The starting design was a 91-residue minibinder that lay against bacterial pyroglutamyl-peptidase I, its target, mainly through one helix and one strand. All structures and outcomes described here were computed, and none was measured in an experiment.

Target sequence: MNRYQPDFVLCIGQAGGRTSLTPERVAINQDDARISDNEDNQPIDRPIRPDGASDYFSSLPIKAMVQAIKKEGLPASVSNTAGTFVCSHLMYQALYLVEKKFPYVKAGFMHIPYMMEQVVNRPTTPAMSLVDIRRGIEAAIGAMIEHGDQDLKLVGGETH

Starting binder sequence: DDDDDLEEFQELLFQAKKKNKDFNLWLIMIYKDDDDDDYDIIIFIPKDDDDDDDFKKIYISINKSNPSKIKKPLVFKGKDNYDLILKLKKN

Modelled complex:
Amino acid sequence: MNRYQPDFVLCIGQAGGRTSLTPERVAINQDDARISDNEDNQPIDRPIRPDGASDYFSSLPIKAMVQAIKKEGLPASVSNTAGTFVCSHLMYQALYLVEKKFPYVKAGFMHIPYMMEQVVNRPTTPAMSLVDIRRGIEAAIGAMIEHGDQDLKLVGGETH
Amino acid sequence: DDDDDLEEFQELLFQAKKKNKDFNLWLIMIYKDDDDDDYDIIIFIPKDDDDDDDFKKIYISINKSNPSKIKKPLVFKGKDNYDLILKLKKN
Repeated sequence: MNRYQPDFVLCIGQAGGRTSLTPERVAINQDDARISDNEDNQPIDRPIRPDGASDYFSSLPIKAMVQAIKKEGLPASVSNTAGTFVCSHLMYQALYLVEKKFPYVKAGFMHIPYMMEQVVNRPTTPAMSLVDIRRGIEAAIGAMIEHGDQDLKLVGGETH
Repeated sequence: DDDDDLEEFQELLFQAKKKNKDFNLWLIMIYKDDDDDDYDIIIFIPKDDDDDDDFKKIYISINKSNPSKIKKPLVFKGKDNYDLILKLKKN
């Protein structure tokens, strides 16, 4: 009946310098784009949402997603750093909406590499073929559908 | 009063795209059909211009038992960057 409310929301963005597909574990309530020029490069700690949590964890089955991508023969790992300011901000805001308005939605973010076409003029920049990126995204979606409610046991930002 | 609630996700994607035009950003929404184990997928791809709510939408229906069967997508704006999903049917 809830045709307007998805069961899953996956945001996808590209991250330069990565050669694998990386579901993100956590988004932090910090906005740092305005301080890129300071020598220390420490952002002024401006919350993205003053009334939001200090962090939100992906509610997607990110370990199952990584496993499914690897089963396709593609590199994948869980990431604890959402990369650029834009992607980190988008992930946090999406999870904030889930927390505040759509509590039954499972949501998260996955980074993908650049496609080959995007790096034609940047020969030292890592890229993955569009075909392989598509296979990886399809595998991740399959894992979200298969494991979305039952296998959300891996939360928290532990890579070590 | 929540008619635009799902548009809030789309607006987040649109604002993110405006901040970095060099990155491709997509929003994928997956809807489970409880009756027969089918899933509907909507992919939102922001366009490069500044039109409000101007997204290319790609609508895909997948049977869970045979996920390689993909219906032809419904796109009500734009035409090109559903390549990511549509090309699952092509080599």

The binder's first helix rested F9 and L12 on a largely hydrophobic patch around target A94 and L97, while its E8 formed a salt bridge with target K101. In its first strand, W26, I28 and I30 made backbone hydrogen bonds along the target strand running from D7 to I12.

Step 1 changed the binder from L to T at position 12 and Y to T at position 31, and was predicted to destabilize the complex greatly. The leucine had touched target Q93, A94 and L97, and the tyrosine target Y4, Q5 and P6. Threonine offers less packing surface, but no reliable pose emerged to show what it did.

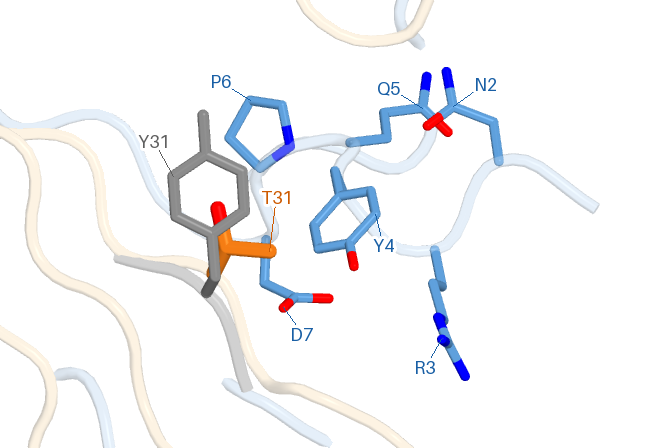
Y to T at binder position 31 near target Y4, Q5 and P6, with the old side chain gray, the new one orange and target residues blue. The close-ups each come from a single predicted structure, whose polar contacts are dashed; the text follows the consensus of the predictions, so the two can differ.

Step 2 combined D to R at position 5, L to S at position 12 and A to L at position 16, and was strongly disfavored by the calculation. The binder shifted, with R5 still against target F102 and L16 reaching target Q93 as well as L90. Serine kept only target L97, suggesting that a small polar group covered leucine's patch poorly.

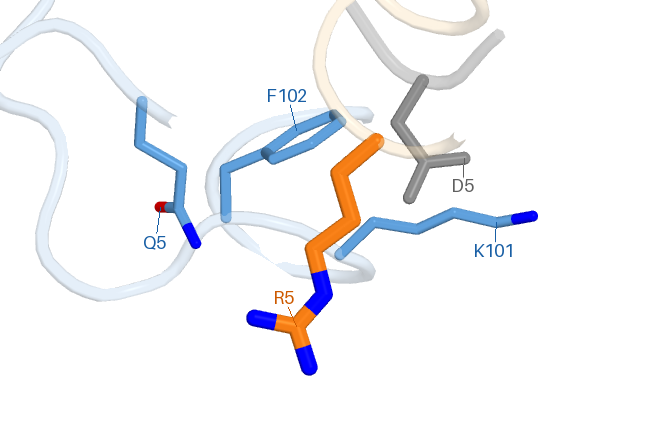
D to R at binder position 5, with target Q5, K101 and F102.

Step 3 tried E to Q at position 8, W to T at position 26 and L to E at position 84, leaving predicted stability about the same. Glutamine replaced the salt bridge to target K101 with a hydrogen bond. Threonine lost tryptophan's packing against target I12, Q14 and I112 but kept the backbone bond, which may have mattered more. Position 84 made no lasting contact either way.

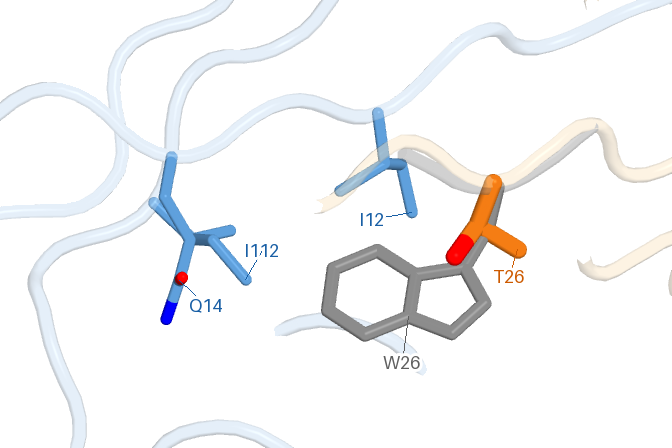
W to T at binder position 26, with target I12, Q14 and I112.

In step 4, L to I at position 27 and L to S at position 88 were predicted to destabilize the complex. Isoleucine settled against target C11, which leucine had only grazed, while neighboring binder I28 lost its packing with target L10. In the second helix, serine gave up the contact with target R134. Either substitution could have been responsible.

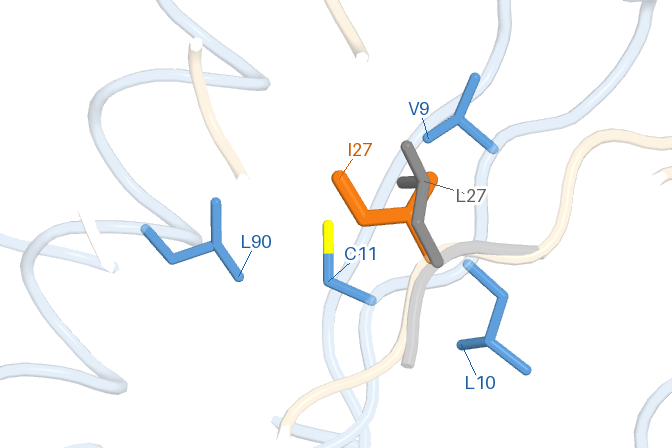
L to I at binder position 27, with target V9, L10 and C11.

Step 5 paired W to V at position 26 with Y to L at position 59, and the calculation showed no real preference. The pose moved, bringing binder D54 against target M115 and Q118, while position 59 stayed out of the interface. Valine retained only the backbone bond to target I12, again suggesting that the large ring was dispensable.

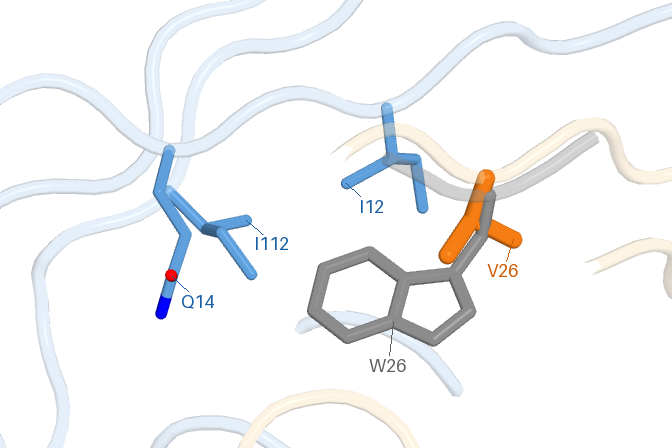
W to V at binder position 26, with target I12, Q14 and I112.

In step 6, Y to F at position 31 and L to Q at position 84 were neither favored nor disfavored. Phenylalanine preserved the packing against target Y4, Q5 and P6, so tyrosine's hydroxyl probably added little. Glutamine, like the leucine before it, found no regular partner on the target.

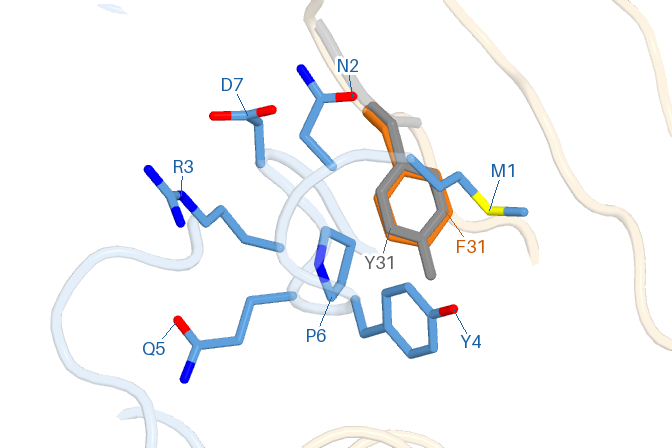
Y to F at binder position 31, with target Y4, Q5 and P6.

Step 7 introduced L to E at position 27, D to L at position 40 and L to I at position 88, with little change in predicted stability. Glutamate only brushed the target, and position 40 stayed clear. Position 88 again lost target R134, so that loss alone seemed unlikely to explain step 4. Binder I30 also slipped off target I141.

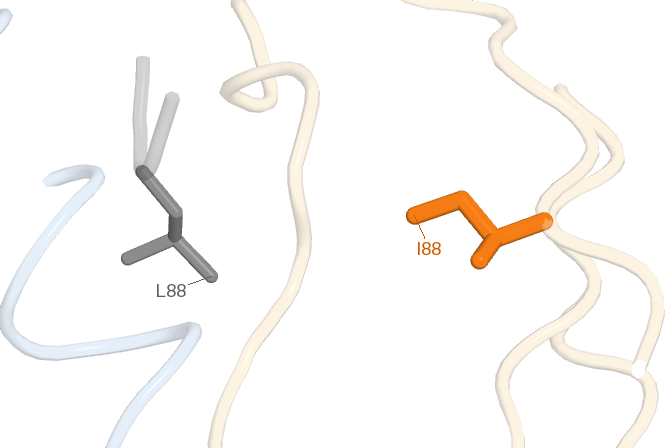
L to I at binder position 88, with the old binder laid onto the new pose and no target residue near enough to draw.

Step 8 made the substitutions D to G at position 22, D to G at position 40 and L to V at position 84, and the calculation was essentially indifferent. Neither glycine engaged the target firmly. Valine picked up target L130 and binder L88 reached target I141, showing that added hydrophobic contacts did not guarantee a predicted gain.

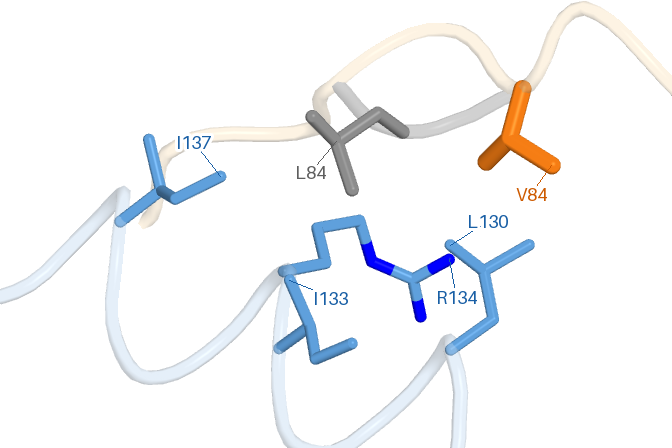
L to V at binder position 84, with target L130, I133, R134 and I137.

In step 9, I to Y at position 30, D to W at position 40 and K to R at position 87 were disfavored by the calculation. Tyrosine kept the backbone bonds but lost target I141, which the new tryptophan now touched, and arginine only skimmed target R134 and E138. Binder N24 lost its backbone bond to target Q14, so the added bulk may have disturbed the strand's seating.

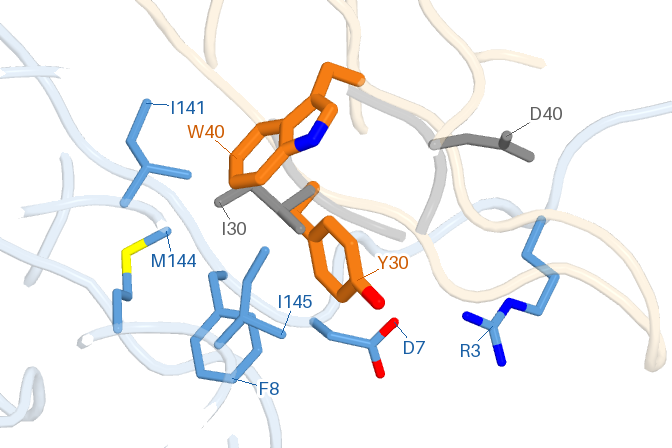
I to Y at binder position 30 and D to W at position 40, with target F8, I141 and I145.

Step 10 brought together M to L at position 29, I to Y at position 30 and Y to P at position 39, and was predicted to destabilize the complex. Leucine added target V9, while position 39 traded packing against target I145 for a backbone hydrogen bond to target R3. Binder Y30 again lacked target I141. Its ring may have fitted poorly, though proline could also have strained the second strand.

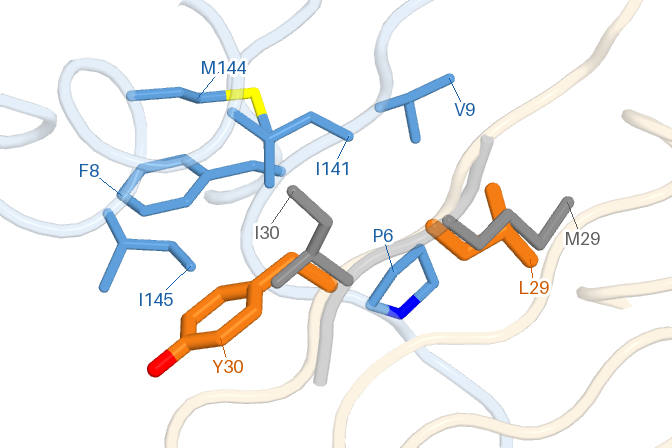
I to Y at binder position 30 and M to L at position 29, with target P6, F8, V9 and I145.

Step 11, still working from the starting design, tried W to M at position 26, I to L at position 70 and L to W at position 84, and was predicted to stabilize the complex. Methionine kept both the backbone bond and the packing with target I12, while position 70 remained uninvolved. Tryptophan reached target I137, where leucine had made no lasting contact, and binder I85 gained target L130 and R134. The larger ring plausibly helped seat the second helix. All three substitutions were carried forward in the best design so far.

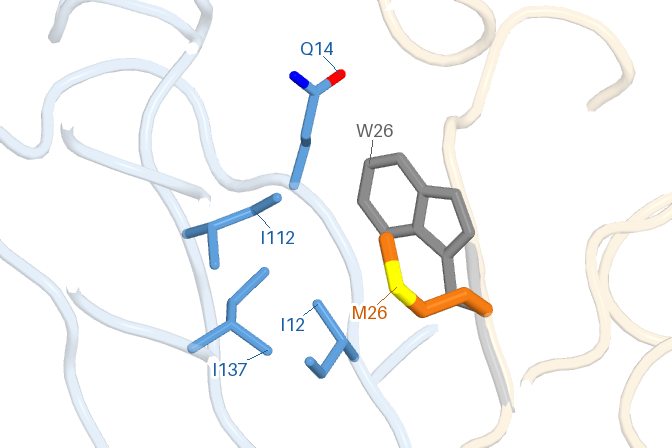
W to M at binder position 26, with target I12, Q14, I112 and I137.

In step 12, E to D at position 8, K to M at position 32 and W to Y at position 84 were disfavored relative to that new design. Aspartate kept the salt bridge to target K101, and methionine added target F8 and I145. Tyrosine, however, did not hold target I137, and binder I85 and K89 also lost contacts. A loosened second helix was a likely cause.

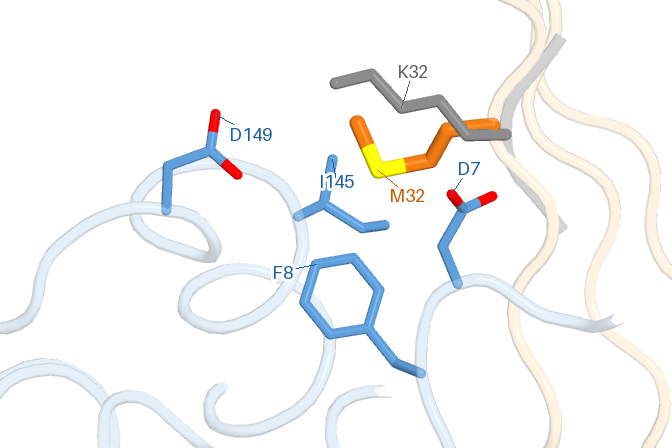
K to M at binder position 32, with target D7, F8 and I145.

Step 13 changed F to M at position 23 and N to Q at position 24, a pair favored by the calculation. In this loop before the first strand, methionine kept phenylalanine's contacts with target T84 and C87. Glutamine preserved the backbone bond to target Q14 and reached target M115, perhaps through its extra methylene. Binder M26, F76 and W84 gained target I137, I141 and R134, respectively, although binder I28 lost target I12. Both substitutions joined the best design so far.

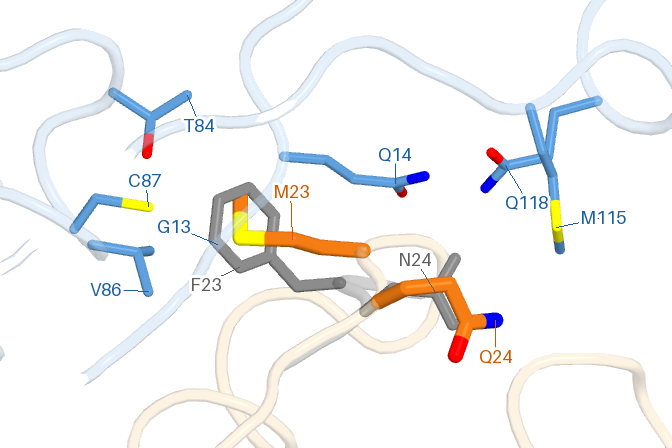
F to M at binder position 23 and N to Q at position 24, with target Q14, T84, C87 and M115.

In step 14, L to V at position 27 and Y to T at position 31 were predicted to destabilize the updated complex. Valine, branched near the backbone like isoleucine, likewise pressed against target C11. Threonine only grazed target Q5 and P6, where the ring had packed, and binder Q24 and M26 lost their newly gained contacts. Removing the ring may have been costly, but its effect was not isolated.

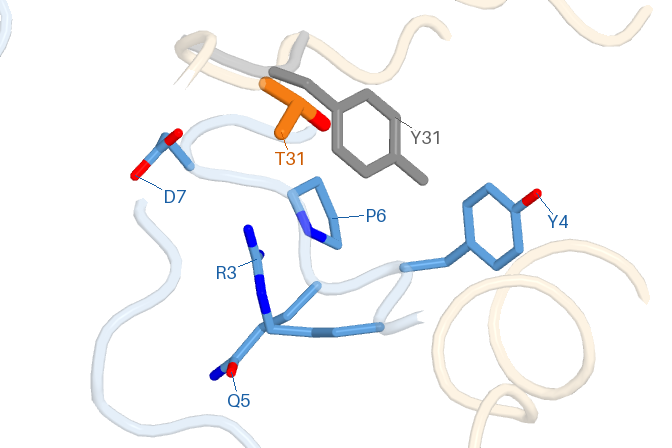
Y to T at binder position 31, with target Q5, P6 and D7.

Step 15 tested D to S at position 3 and K to R at position 71, and predicted stability hardly moved. Position 3 had no lasting contact in either form. Arginine lost the loop lysine's salt bridge to target E146, suggesting that this charge pair contributed little. Neither substitution was kept.

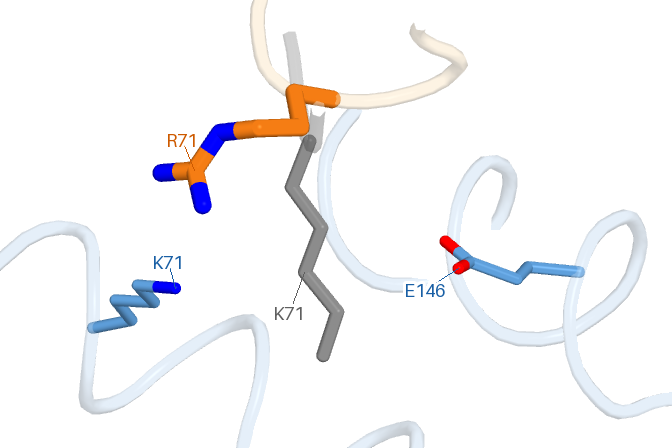
K to R at binder position 71, with the target's own K71 and E146.

The best design overall came from step 13, and the calculation strongly favored it over the start. It carried M23, Q24, M26, L70 and W84, and its interface was predicted with confidence.

Final binder sequence: DDDDDLEEFQELLFQAKKKNKDMQLMLIMIYKDDDDDDYDIIIFIPKDDDDDDDFKKIYISINKSNPSKLKKPLVFKGKDNYDWILKLKKN

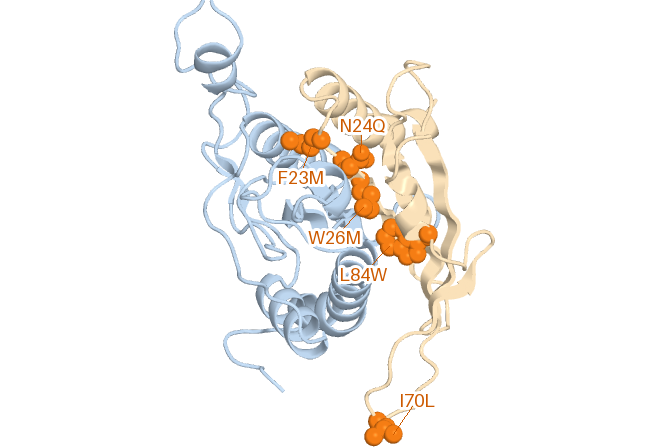
The whole final complex, with the target pale blue, the binder pale orange and side chains that differ from the start as orange spheres.

Against this target, the predictions favored a binder that paired its backbone with the target at positions 24, 26, 28 and 30, and covered the patch around target A94 and L97 with hydrophobic side chains at 9 and 12. They preferred designs with isoleucine at 30 and an aromatic ring at 31, and accepted glutamate or glutamine at 8. The gains came with flexible methionines at 23 and 26, glutamine at 24, and tryptophan at 84 against target I137.

The choices to avoid, as far as the predictions went, were small polar residues at 12, threonine at 31, tyrosine at 30 or in place of tryptophan at 84, and isoleucine or valine at 27. Every substitution was tried alongside others, so each of these preferences remained an inference.